Editing a minibinder against 4-carboxymuconolactone decarboxylase

A lone tryptophan marks the site we are looking at, a largely helical surface of 4-carboxymuconolactone decarboxylase from Propionibacteriaceae. The tail of our 72-residue minibinder rests against it, while the binder's second and third helices lie along a stretch of alanines, leucines and charged side chains. Every structure and every binding outcome here is computed, not measured.

Here is the target: MTNRINIHKTNKLGIAAVLGMEAYNRRGMDAGLKELVVLRASLLNDCRYCIAMHRRDATKRGETAERLDAVADWPQHRELFTPAEQVALEFTDAVTRIHGEESVPDELYDRVQAAFGEAGTGHLLLTIATINVWNRLAISTRMDPATLEP

And here is the starting binder: RKLSKEEFRKKLEELAELAREEHPNNEDFVEGVQAAVNFADANYDFIAKADEDFLESSLEFIEERIEKGRLQ

Predicted starting complex, target first:
Amino acid sequence: MTNRINIHKTNKLGIAAVLGMEAYNRRGMDAGLKELVVLRASLLNDCRYCIAMHRRDATKRGETAERLDAVADWPQHRELFTPAEQVALEFTDAVTRIHGEESVPDELYDRVQAAFGEAGTGHLLLTIATINVWNRLAISTRMDPATLEP
Amino acid sequence: RKLSKEEFRKKLEELAELAREEHPNNEDFVEGVQAAVNFADANYDFIAKADEDFLESSLEFIEERIEKGRLQ
């Protein structure tokens, strides 16, 4: 097994650019909604480092364990999420699993735009894209959840 | 009112110093914060044009990450 890079050390300016996207996205997203979206994408990609981080961050913000546990199987727990949250989670699923031009059908896109408006759709898209960047970096370099500070 | 380039740079330098004060034994983190500060400073014009409050929210973001002790 070959040791993998610590990309936060080897590519500091590249990481700073990704953080710049995250800082921008934070201004356009409800913080509670963002936490659900980033956890869902991380679960779909099975990014254990990101799952641990985002569960911790959401808990510190006051999110309940019940809702956080339900994100993994959210269609079976729809009553725990608002209609807007459900649309955002559905969009997160489609965008994270992107595979070809039909991955986000018109019907879903229209519901997202109806729920969040033109600007809000863009903020949600950028948030999903950015967490997928973090997931890919963490998984590809085998970041260890045990290195997260308590 | 919007922060000037010089005011933004000064506040960014204060954040870099805060990271060194709060995390003196975590060299990688402190260097990561310095890189984030340098990136924001170099992109003042872009950040200032993005929307009215992005300069200040960028500072708040960096400060929050210093408090967390991790950039991600």
């Amino acid at each position: 097994m070959t040791n993998r890079i610590n990309i936060h050390k080897t590519n500091k300016l590249g990481i700073a650019a990704v953080l710049g996207m995250e800082a921008y996205n934070r201004r356009g997203m409800d913080a509670g909604l963002k936490e659900l979206v980033v956890l869902r994408a991380s679960l779909l990609n099975d990014c254990r480092y990101c799952i641990a981080m985002h569960r911790r961050d959401a808990t510190k913000r006051g999110e309940t364990a019940e809702r956080l546990d339900a994100v993994a199987d959210w269609p079976q727990h729809r009553e725990l999420f608002t209609p807007a949250e459900q649309v955002a989670l559905e969009f997160t699923d489609a965008v994270t699993r992107i595979h070809g031009e039909e991955s986000v059908p018109d019907e879903l896109y229209d519901r997202v735009q109806a729920a969040f408006g033109e600007a809000g759709t863009g903020h949600l898209l950028l948030t999903i894209a950015t967490i997928n960047v973090w997931n890919r970096l963490a998984i590809s370099t085998r970041m260890d959840p045990a290195t997260l500070e308590p | 009112r919007k922060l000037s380039k010089e005011e933004f740079r000064k506040k960014l330098e204060e954040l870099a110093e805060l990271a060194r004060e709060e995390h003196p034994n975590n060299e990688d983190f402190v260097e990561g914060v310095q890189a984030a500060v340098n990136f924001a400073d170099a992109n003042y014009d872009f950040i200032a044009k993005a929307d009215e409050d992005f300069l200040e929210s960028s500072l708040e973001f960096i400060e929050e990450r210093i408090e967390k002790g991790r950039l991600q």

Edits are always to the binder, and each mutant is compared with the baseline, the best design so far.

We begin with A35V and F39T, in helix 2, and the mutant is predicted to bind more weakly. In the baseline, A35 rests against the target's K12, and F39 covers its A16 and A17. Threonine may be too small and polar to cover those alanines, but the mutant cannot be placed reliably, and we cannot separate the edits.

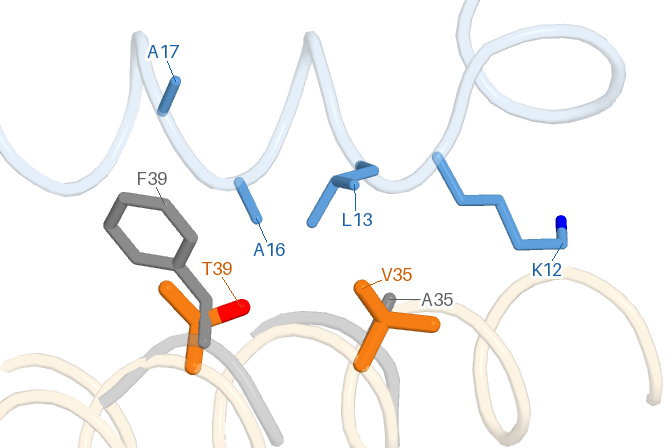
A35V and F39T, with old side chains in gray, new ones in orange, and target K12, L13, A16 and A17 in blue. Here and below, any dashes link polar atoms that lie close in one sampled model; the description keeps to bonds found in a majority of the models.

S4T with D28S is also predicted to bind more weakly. S4, in a loop, has no lasting contact, and D28, in helix 2, only grazes the target's N6 and K9. No dependable binding mode emerges, and such faint contacts do not explain why.

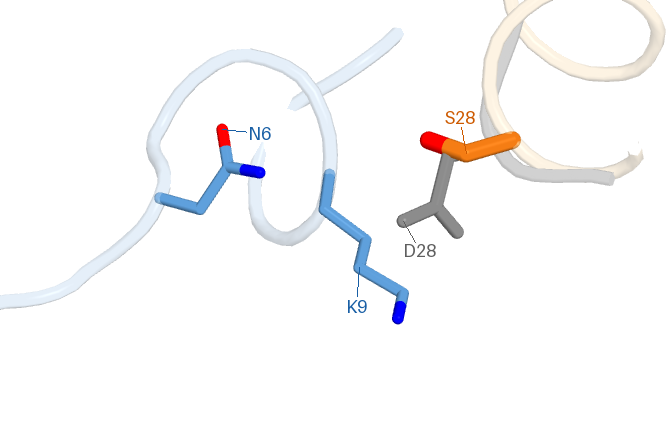
D28S near target N6 and K9.

Next come D51E and K68L, and predicted binding is weaker. The loop residue D51 forms a salt bridge with target R27, and K68, in helix 3, forms one with target D57. Lengthening one side chain and removing the other's charge could disturb both, though the new arrangement is uncertain.

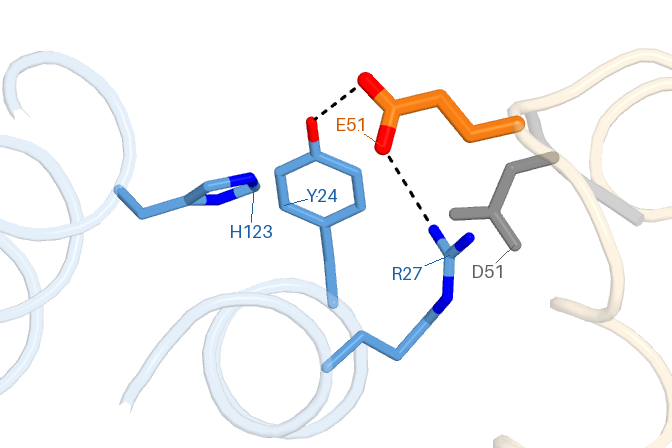
D51E with target Y24, R27 and H123.

Pair A36Q with K68L, and predicted binding is about the same. In helix 2, A36 hardly reaches target A16, whereas glutamine lies against target L19. L68 trades the salt bridge for a backbone hydrogen bond with target R56, and contacts shift elsewhere too. The bridge seems dispensable in this setting, but the starting design remains our baseline.

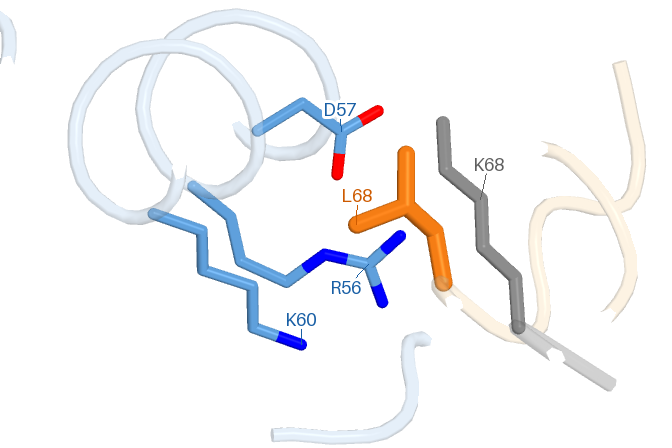
K68L with target R56, D57 and K60.

With E31Q and L71F, the binder is predicted to bind more weakly. E31, in helix 2, pairs its charge with target K12, and L71, in the tail, touches target L19. Glutamine cannot make that salt bridge, and the ring may fit poorly, but we have no trustworthy complex to check.

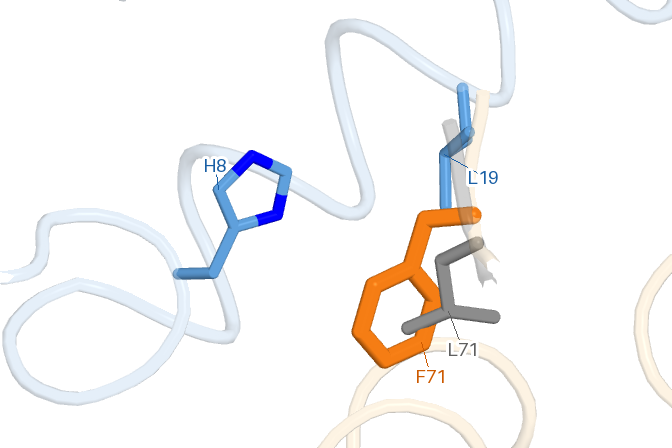
L71F beside target H8 and L19.

The F39D and F54H mutant is predicted to bind far more weakly. F39 covers the target's alanine pair, and F54, in helix 3, sits against its A23, Y24 and R27. The mutant's placement is unresolved. Both edits add polarity, and burying a carboxylate against methyl groups would plausibly be costly.

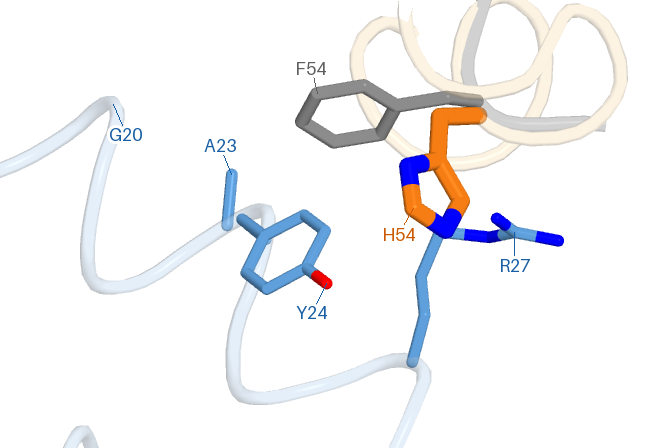
F54H, laid onto the baseline's pose, with target G20, A23, Y24 and R27.

Now take A35V with F61L, which is predicted to bind more tightly. Valine keeps the contact with target K12 and also reaches L13. In helix 3, leucine meets the same target residues as the ring it replaces: L19, E22, A23 and R26. The binder's S57 moves its hydrogen bond from target R27 to the backbone of A23, its L71 picks up target I15, and its E31 loses the salt bridge. A closer nonpolar fit is a reasonable reading, though neither edit is tested alone. Both enter the baseline.

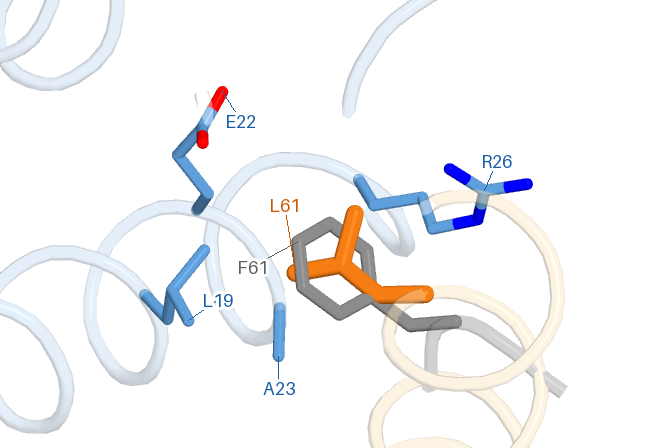
F61L against target L19, E22, A23 and R26.

Adding G32K and Q72W gives weaker predicted binding. In helix 2, G32 only brushes target K12, while lysine lies against H8 and K12. At the tail, tryptophan keeps glutamine's contacts with target M53 and W134 and adds Y49 and C50. The binder's L71 loses target I15, so the extra bulk may displace the tail. Touching more of the target need not mean fitting it better.

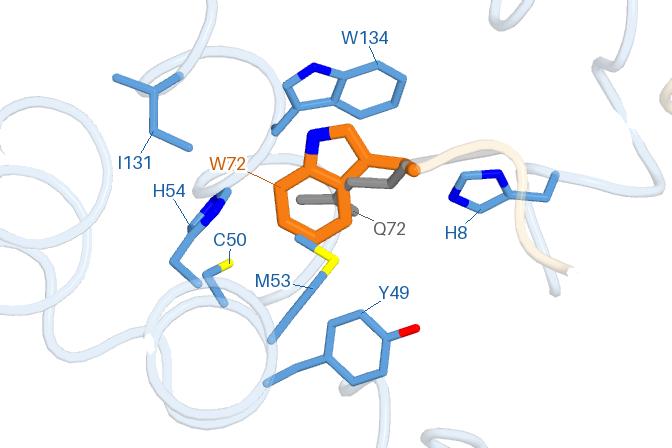
Q72W among target residues including Y49, C50, M53 and W134.

F54V, on its own, is predicted to bind far more tightly. Valine touches target A23, Y24 and R27, just as phenylalanine does, and the binder's neighboring D53 gains a salt bridge with R27. Perhaps the smaller side chain lets helix 3 settle against that arginine. This time we can credit a single edit, and we carry it forward.

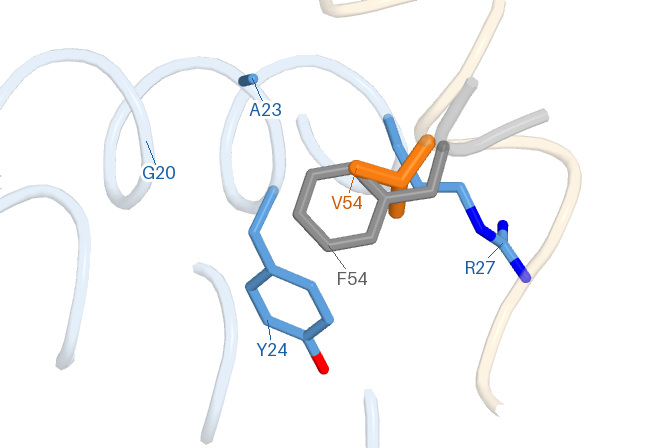
F54V with target G20, A23, Y24 and R27.

One helical turn along, S58Y is predicted to bind more weakly. Serine scarcely meets target A23, while tyrosine presses against G20 and A23. Such small residues allow a helix to approach closely, and a ring may wedge the surfaces apart.

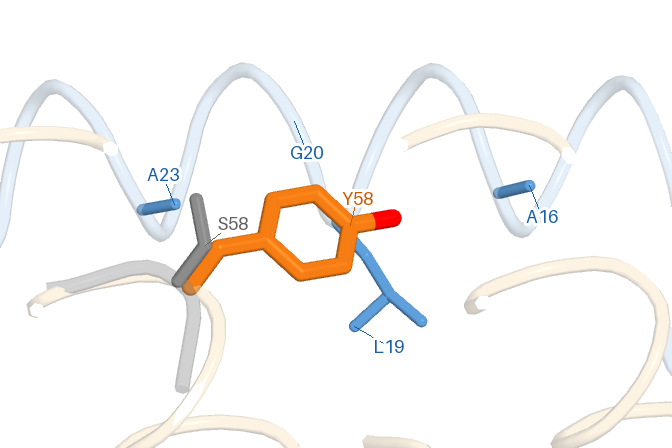
S58Y facing target A16, L19, G20 and A23.

For E31W with D53L, predicted binding is far weaker. In the baseline, E31 leans on target K12, and D53 both touches target R27 and pairs with its charge. The mutant finds no convincing position. The lost charge at 53 is one suspect, and the bulk at 31 is another.

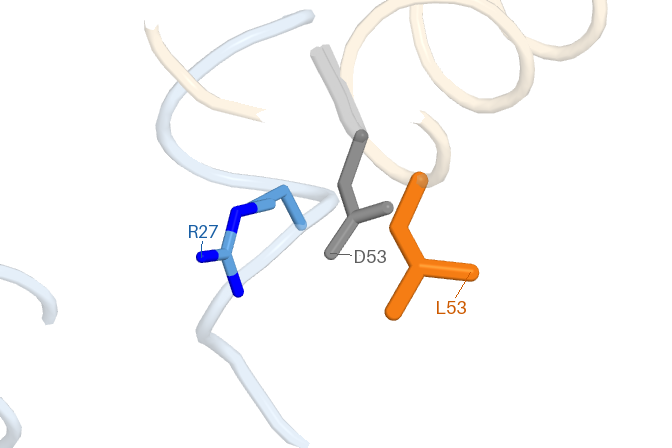
D53L, laid onto the baseline's pose, beside target R27.

D53E with R65N is predicted to bind more weakly. Glutamate preserves the interactions with target R27. Further along helix 3, however, R65 bridges to target E22, and asparagine merely skims L19. That loss may outweigh new contacts elsewhere, as well as any relief from removing a positive charge near target K34.

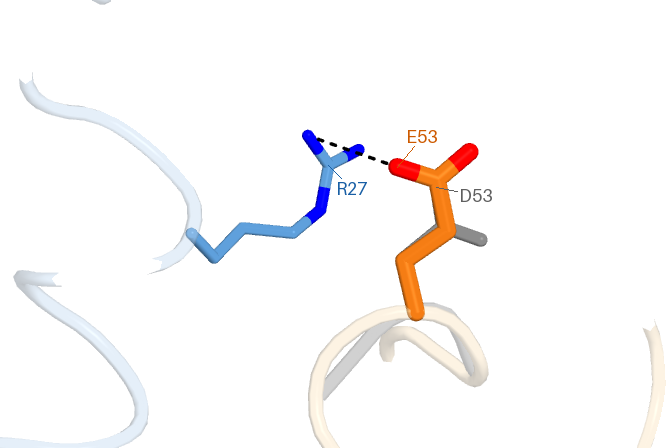
D53E beside target R27.

Combine E64D and Q72L, and the mutant is predicted to bind far more weakly. Shortening the acid in helix 3 breaks its salt bridge with target R26. Leucine in the tail retains target M53 and W134 and adds Y49, but lacks glutamine's polar end. These contacts alone cannot tell us which edit matters more.

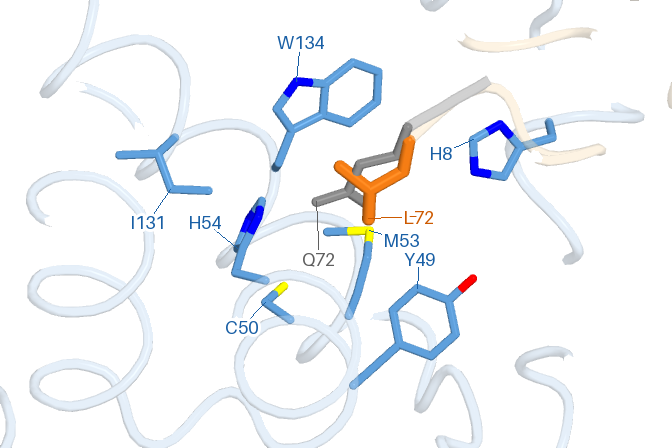
Q72L among target residues including Y49, M53 and W134.

S57D with L61V is likewise predicted to bind far more weakly. Aspartate gains a salt bridge with target R27 but gives up serine's hydrogen bond to the A23 backbone. Where L61 touches target L19, E22 and A23, valine reaches only A23, and the binder's V54 loses that alanine. The new charge pair apparently cannot make up for these losses.

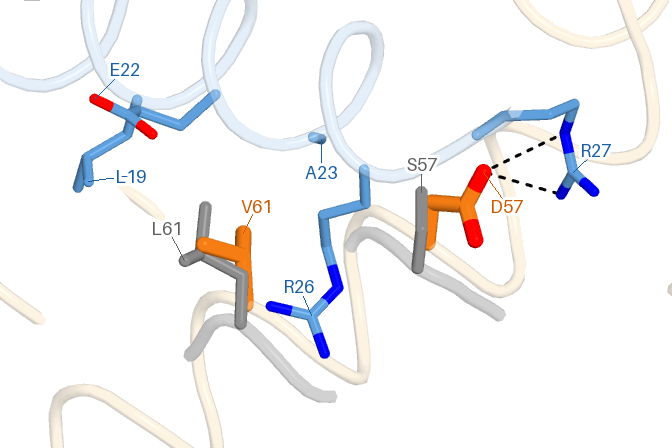
L61V and S57D with target L19, E22, A23, R26 and R27.

When we make L61F and R65F together, predicted binding is far weaker. One edit restores the ring facing target L19, E22 and A23, and the other removes the charge that pairs with E22. Two rings a turn apart may crowd the interface, although the modelled complex is too uncertain to show it.

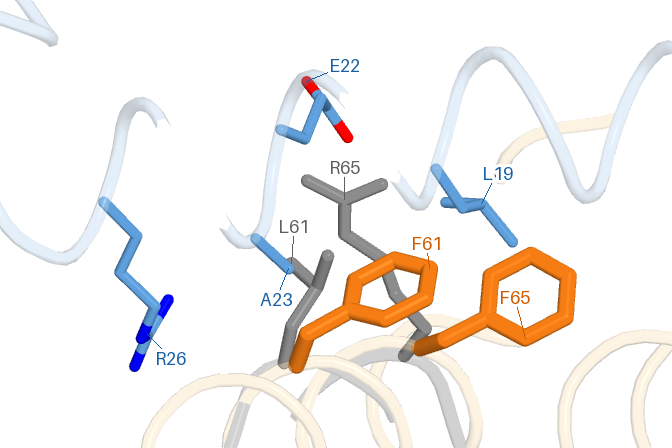
L61F and R65F, laid onto the baseline's pose, with target L19, E22, A23 and R26.

F39I alone is predicted to bind far more weakly. Phenylalanine spans target L13, A16 and A17, while isoleucine holds only L13. Both are hydrophobic, so the ring's reach and flat shape seem to be what counts.

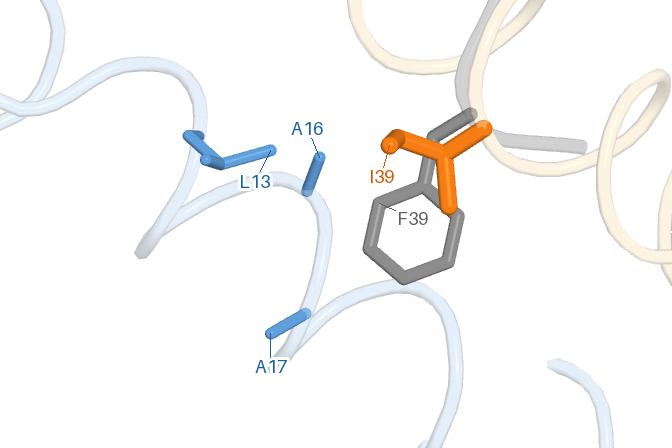
F39I with target L13, A16 and A17.

D28S with E64D is predicted to bind more tightly. In this baseline D28 rests on target K9; serine keeps that contact and adds a hydrogen bond to target K12. D64 gives up the bridge to target R26 and has no stable partner. The new hydrogen bond is a plausible explanation, but neither edit is isolated, and each appears earlier in a mutant with weaker predicted binding, so context seems to matter. We keep both.

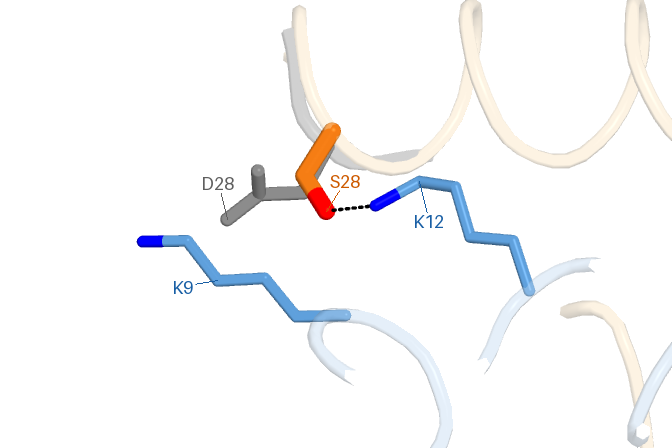
D28S with target K9 and K12.

That mutant is the best overall. It carries D28S, A35V, F54V, F61L and E64D, has a confidently modelled interface, and is predicted to bind far more tightly than the start.

Its sequence is: RKLSKEEFRKKLEELAELAREEHPNNESFVEGVQVAVNFADANYDFIAKADEDVLESSLELIEDRIEKGRLQ

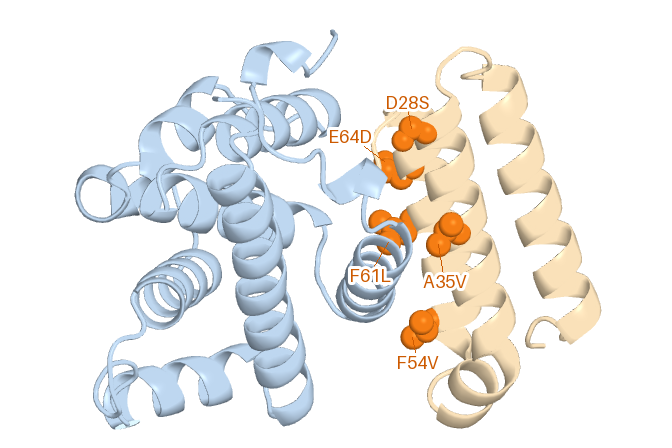
The whole final complex, with the target pale blue, the binder pale orange, and side chains that differ from the start as orange spheres.

So what does this target want? The predictions favor a nonpolar face with carefully matched sizes. On the binder's helix 2, that means valine at 35 against target K12 and L13, and phenylalanine at 39 across L13, A16 and A17. On helix 3, it means a compact valine at 54 against target A23, Y24 and R27, a small residue at 58, and leucine at 61, long enough to reach target L19 and E22.

Around that face, the predictions favor serines at binder positions 28 and 57, hydrogen bonding to target K12 and the A23 backbone, along with complementary charges. In the best design, the binder's D51 and D53 pair with target R27, E60 with target R26, R65 with target E22, and K68 and R70 with target D57. The tail keeps L71 on target I15 and L19, and Q72 on target M53 and W134.

They disfavor rings at binder positions 54 and 58, and losing the ring at 39. Less certainly, because the edits come in pairs, they also disfavor removing the charge at 53 or 65, shortening 61 to valine, and putting a hydrophobic residue at 72.